Q: The target is a bacterial DUF2249 domain-containing protein: MALRWVESMNEIQLDNRGLHPPEPMIRILEALDNMNGPGKLTAIMERQPRFLFPELETRGLRYTCEPNGEGYLLTVERDA

The starting nanobody, numbered sequentially along its chain, is: EVQLVESGGGLVQAGGSLRLSCVASGITYVIETAAWYRQPPGNERDWVATIFRERKFYADSVKGRFTVSRDNAKNTLYLQMNSLEPEDTATYYCWDYPVNIWGQGTLVTVSS

Predicted complex (target, then binder):
């Protein structure tokens, strides 16, 4: 591997702490709607966004939602 | 001053239908994003449905039975509730974005 090009990728970071439902979901959906092409969204959440998971699956997106401190870290990826 | 007023609640037999309305007053914009929540007696407030632009989202417990919609000409959000069950008994609230306010709620009681 002589030379590797760094592809441009969308990367979005959100802090959804202190927000009332459904605003965390709205912000995530707006960010995903504006992401053109492959990329990664991470969001700091106070609770698991259980109603969001079916929508992510319908869109064919990969996601994880893992404990992070007192809350959760949601990671959503769109592959190339 | 923006205010949300829910209406349409009442007593209904299991299997019945109700249509809830949420009228926004004091706004100068069209409601694009809003949600319905409910609080069963003695329980936490639970999300029911969200309308986000052209998309609609539902909790699993109400999917297929409830439909959220809006009439922008009337600044009104609706929740059509069909095939009601006793576990749907709750005070129903609407929530408006971006103002981020709640209405006072409307009580729905579903009897067996």
């Amino acid at each position: 591997m002589a030379l590797r090009w760094v592809e441009s990728m969308n990367e979005i970071q959100l802090d959804n702490r202190g927000l009332h439902p459904p605003e965390p979901m709205i912000r995530i959906l707006e960010a995903l709607d504006n992401m053109n092409g492959p990329g990664k969204l991470t969001a700091i959440m106070e609770r698991q966004p259980r109603f969001l998971f079916p929508e992510l699956e319908t869109r064919g997106l990969r996601y994880t939602c893992e404990p992070n401190g007192e809350g959760y870290l949601l990671t959503v990826e769109r592959d190339a | 001053e923006v205010q949300l007023v829910e209406s349409g609640g009442g007593l209904v037999q299991a299997g019945g239908s109700l249509r809830l309305s949420c009228v926004a007053s004091g706004i100068t914009y069209v409601i694009e994003t809003a949600a319905w929540y409910r609080q069963p007696p003695g329980n936490e407030r639970d999300w029911v449905a969200t309308i986000f632009r052209e998309r609609k989202f539902y909790a699993d417990s109400v999917k297929g039975r409830f439909t959220v919609s809006r009439d922008n000409a009337k600044n009104t959000l609706y929740l059509q509730m069909n095939s009601l069950e006793p576990e749907d008994t709750a005070t129903y609230y609407c929530w408006d974005y971006p103002v981020n306010i709640w209405g006072q709620g409307t009580l729905v009681t579903v009897s067996s």

A: All structures and effects here come from comparing computer predictions, and none is measured.

Q: What do the nanobody replacements R53->Y and F57->M in CDR2 do, together with Y97->S in CDR3?

A: They are predicted to weaken binding relative to the start. Neither design has a reliable placement on the target, so contacts cannot explain the difference.

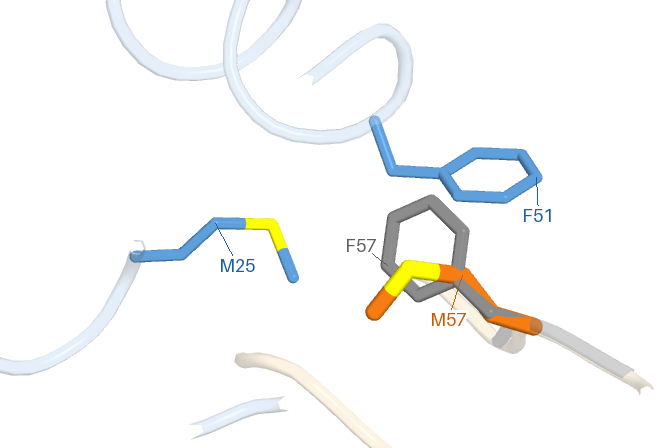
F57->M near target M25 and F51, with the old binder overlaid on the new pose; old side chains are gray, new ones orange and target residues blue. The close-ups each come from a single predicted structure, whose polar contacts are dashed; the description keeps to bonds found in a majority of the models.

Q: How about F52->N, R53->M and F57->L in CDR2, plus Y97->N?

A: Predicted binding is reduced. Three aromatic rings and a positive charge go at once, but the pose stays uncertain and no single loss can be blamed.

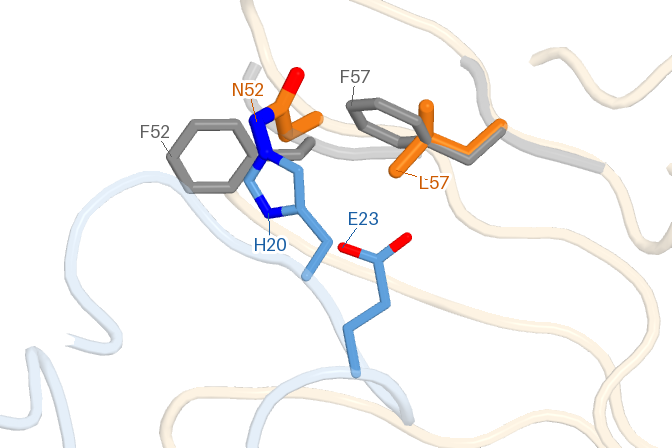
F52->N and F57->L with target H20 and E23.

Q: And W95->G with Y97->A, both in CDR3?

A: The pair is predicted to be harmful. Removing two large rings leaves less surface to bury, a possible cause that the unsettled pose cannot confirm.

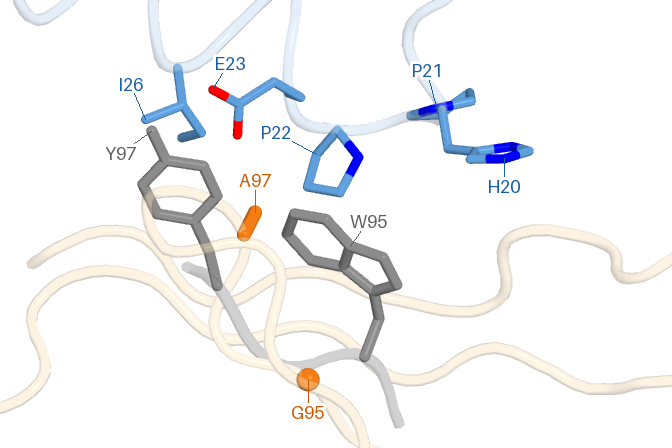
W95->G and Y97->A beside target H20 through E23 and I26.

Q: What happens with R53->S and F57->Y?

A: This variant is predicted to diminish binding. CDR2 keeps a ring at 57 and loses a charge at 53, with no trustworthy contacts to show which matters.

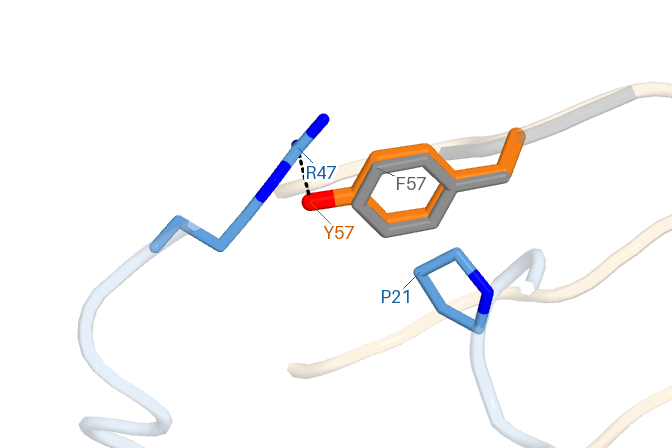
F57->Y with target P21 and R47.

Q: What about T33->S in CDR1, R53->M and F57->L in CDR2, and N100->D?

A: Together they are predicted to destabilize the complex. The nanobody's position remains unclear, and so does the reason.

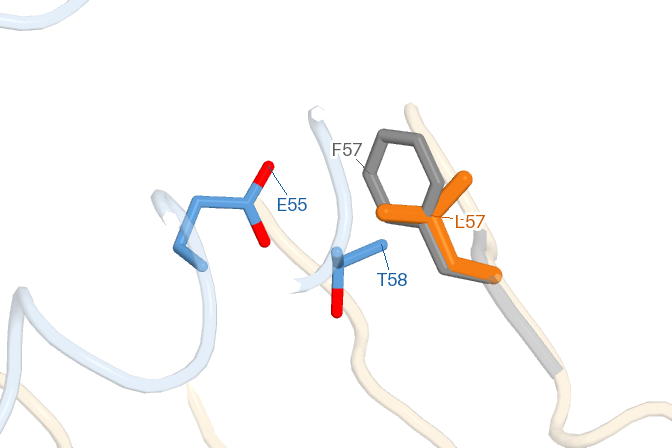
F57->L with target E55 and T58.

Q: Suppose A35->I in CDR1 accompanies F52->S, R53->L and R55->Y in CDR2?

A: Predicted binding is reduced. Two arginines disappear, but without a dependable pose their role is unknown. The start remains the running best.

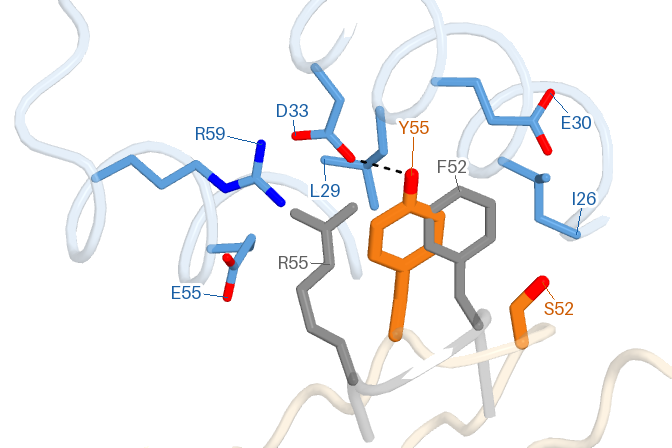
F52->S and R55->Y with target I26, L29, E30, D33, E55 and R59.

Q: What comes of T33->A in CDR1 and F52->R in CDR2?

A: They are predicted to strengthen binding, and this becomes the running best. A credible pose appears, with the nanobody's A33 against target I26. Its R52 lies along target I26 and L29, hydrogen-bonds to that leucine's backbone and forms a salt bridge with target D33, although the like charge of target R59 is close.

Arginine plausibly suits this helix because it offers a greasy stem and a positive tip, whereas phenylalanine cannot pair with an acid. Still, neither replacement can take the credit alone.

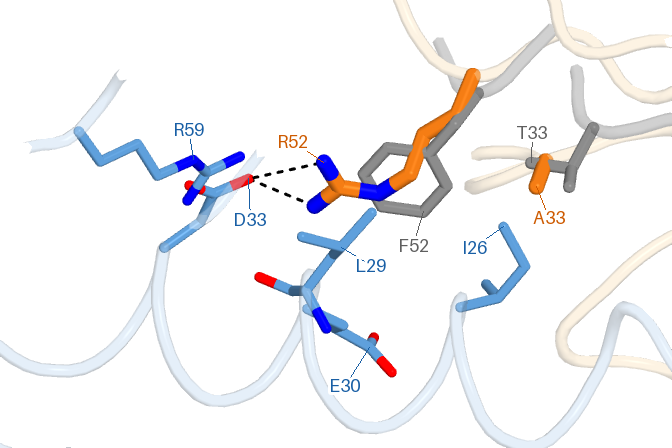
F52->R and T33->A with target I26, L29, E30, D33 and R59.

Q: What does R53->K do in CDR2?

A: It is predicted to be helpful and is carried forward. Arginine both presses against target D33 and forms a salt bridge with it, while lysine keeps just the bridge. Perhaps the slimmer side chain supplies the charge more comfortably, though the contacts do not establish why.

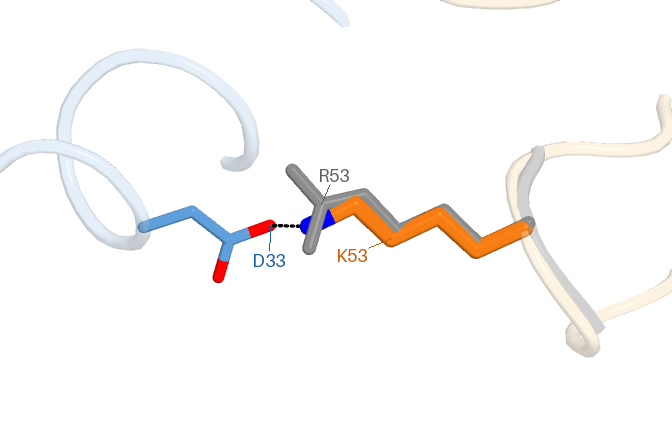
R53->K beside target D33.

Q: And F57->V with Y97->L?

A: Predicted binding is sharply reduced, and the pose becomes unreliable. In the running best, F57 rests on target M25 and E55, while Y97 covers target E23, I26 and R27 and hydrogen-bonds to E30. The replacements are hydrophobic but smaller, so lost reach in either place could be responsible.

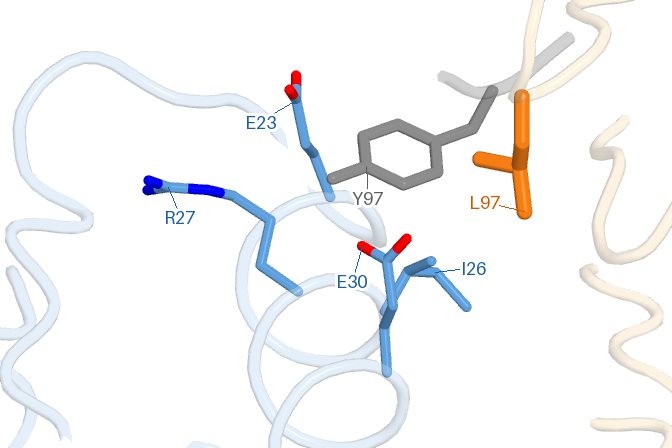
Y97->L overlaid on the earlier pose, with target E23, I26, R27 and E30.

Q: How do T50->L and F57->N fare in CDR2?

A: They are predicted to destabilize the complex severely, leaving no convincing pose. The nanobody's T50 normally touches target P22, where leucine might crowd. Asparagine is also a small, polar substitute for the ring against target M25 and E55. The two effects cannot be separated.

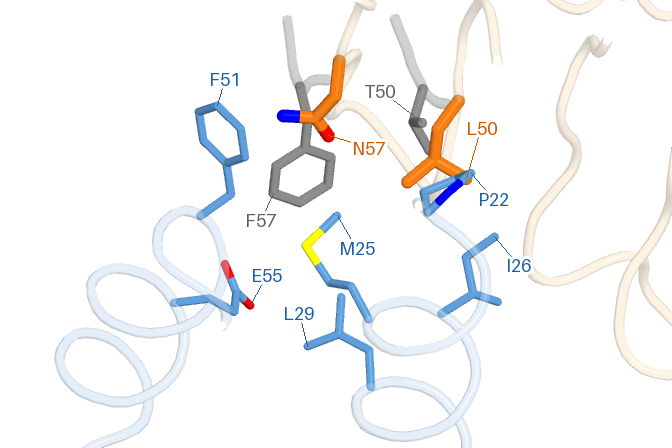
F57->N and T50->L with target P22, M25, I26, L29, F51 and E55.

Q: What about E32->S in CDR1, E54->D in CDR2, and P98->K and V99->Y in CDR3?

A: Predicted binding is improved, and all four join the running best. The nanobody's E32 had touched target E30, placing its negative charge near that acid and target D33. Serine makes no lasting contact, nor do the other three positions before or after.

Elsewhere, R52 gains packing and a salt bridge with target E30, T50 reaches target I26, and Y97 loses its hydrogen bond to target E30. Relief of charge repulsion is a reasonable inference, although no variant isolates it.

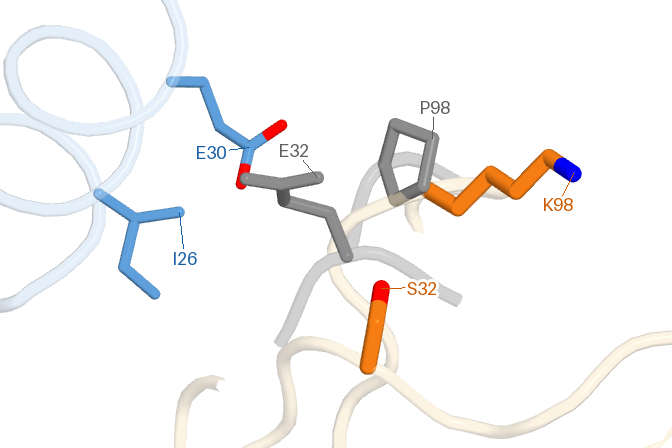
E32->S and P98->K with target I26 and E30.

Q: What does Y97->E do by itself?

A: It is predicted to weaken binding greatly. The tyrosine spreads over target E23, I26, R27 and E30, and with glutamate no reliable pose remains. Probably the ring's broad surface is missed, and a negative charge is unwelcome between two target acids.

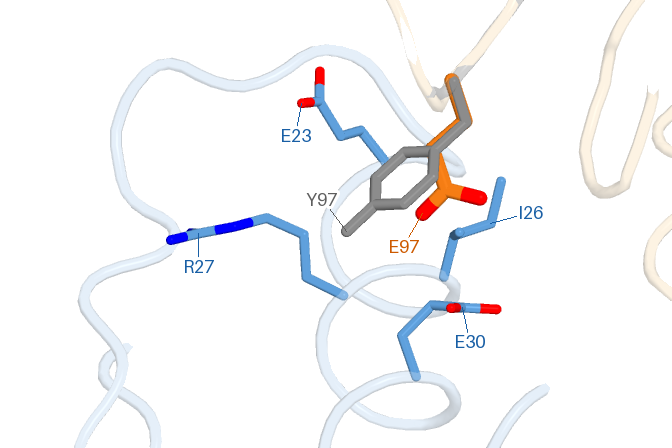
Y97->E overlaid on the earlier pose, with target E23, I26, R27 and E30.

Q: And Y29->L, V30->S and A34->Q in the nanobody's CDR1?

A: This variant is predicted to boost binding and becomes the running best. None of these positions touches the target consistently, before or after, so contacts do not explain the gain. An effect on loop shape is conceivable.

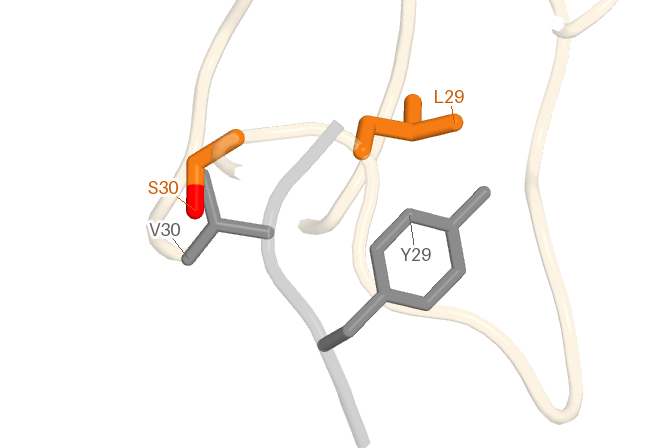
Y29->L and V30->S, with no target residue close enough to draw.

Q: What follows from A33->I with F57->S?

A: The pair is predicted to be very harmful, and the pose turns uncertain. The nanobody's A33 sits against target I26, perhaps with no room for isoleucine. F57, now touching target M25, F51 and E55, shrinks to a polar stub. Either could account for the loss.

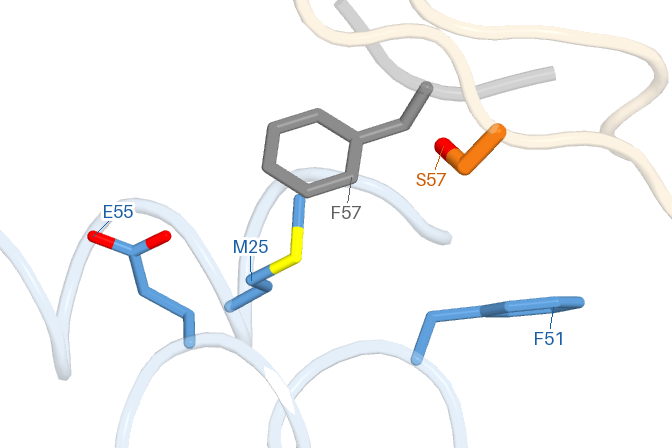
F57->S with target M25, F51 and E55.

Q: How about R52->Y and R55->Y in CDR2?

A: Predicted binding is much reduced. The arginines form salt bridges, R52 with target E30 and D33, and R55 with target E55. Y52 still touches target L29 and hydrogen-bonds to D33, but loses E30. Y55 lies against target E55 and hydrogen-bonds to it.

Meanwhile, Y97 regains its hydrogen bond to target E30, and F57 loses contact with target E55. Neutral hydrogen bonds seem a poor exchange for charge pairing here, though each position's share is unknown.

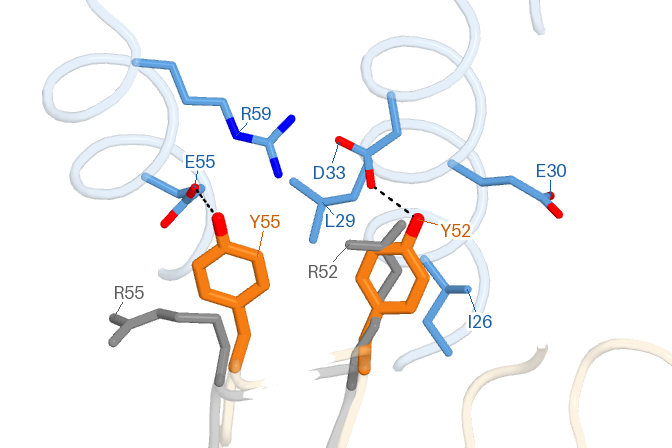
R52->Y and R55->Y with target I26, L29, E30, D33, E55 and R59.

Q: What is the effect of W95->Y in CDR3?

A: It is predicted to diminish binding drastically. Tryptophan lies across target P22, E23 and I26, while the tyrosine variant has no dependable pose. Being aromatic is apparently insufficient, and the size and shape of the double ring probably matter.

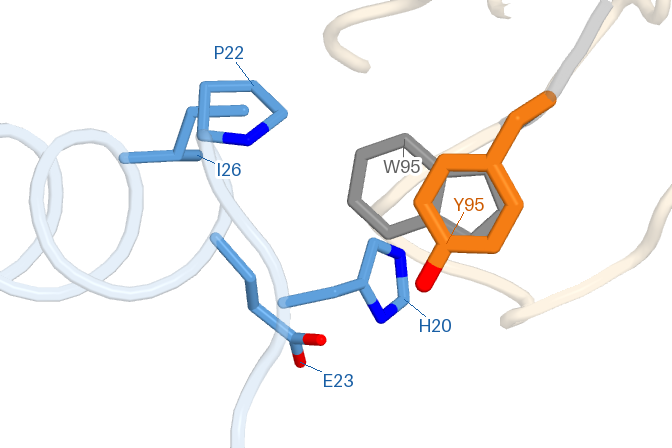
W95->Y overlaid on the earlier pose, with target H20, P22, E23 and I26.

Q: And F57->V alone?

A: It is predicted to weaken binding substantially. Valine still touches target F51 but loses M25 and E55, and the nanobody's R55 stops packing against target E55. Shortening this side chain is enough for a large loss, which suggests that the ring bridges the patch and may steady its neighbor.

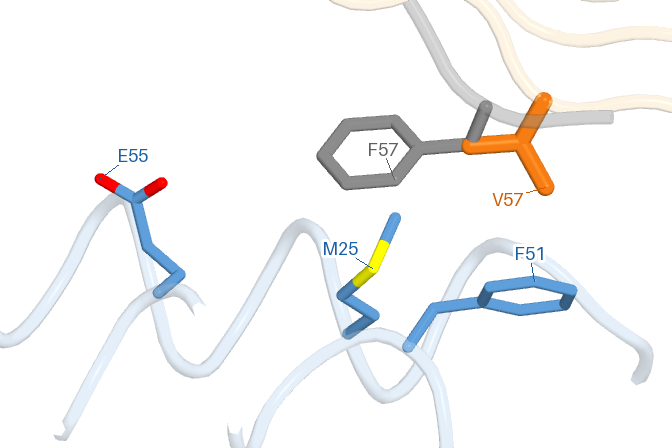
F57->V with target M25, F51 and E55.

Q: Which design is best overall?

A: It carries Y29->L, V30->S, E32->S, T33->A, A34->Q, F52->R, R53->K, E54->D, P98->K and V99->Y. Its predicted binding is greatly improved over the start, with moderate confidence in the interface.

Its sequence is: EVQLVESGGGLVQAGGSLRLSCVASGITLSISAQAWYRQPPGNERDWVATIRKDRKFYADSVKGRFTVSRDNAKNTLYLQMNSLEPEDTATYYCWDYKYNIWGQGTLVTVSS

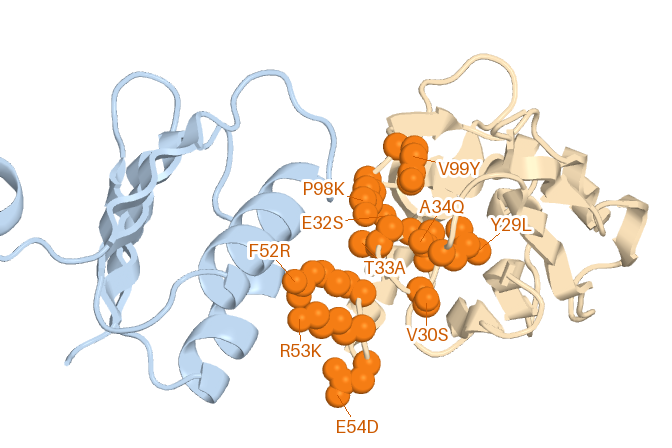
The final complex, with the target pale blue, the nanobody pale orange and side chains that differ from the start as orange spheres.

Q: What does this target want from a binder?

A: The predictions favor large rings on its hydrophobic surface: W95 over target P22 and I26, Y97 along the helix from target E23 to E30, and F57 across target M25 and F51. Small binder residues fit alongside, with A33 on target I26, and A35 and T50 on target P22. The framework contributes too. Y37 and W47 touch target P22, Y37 hydrogen-bonds to the backbone of target P21, W47 meets target F51, and D60 pairs with target R50.

Around that core, they favor positive side chains facing the target's acids: R52 for E30 and D33, K53 for D33, and R55 for E55.

They argue against shrinking the rings at 57 or 95, putting an acid at 97, or trading both arginines at 52 and 55 for tyrosine. More tentatively, since these replacements come only in combinations, they disfavor an acid at binder position 32 and extra bulk at 33 or 50.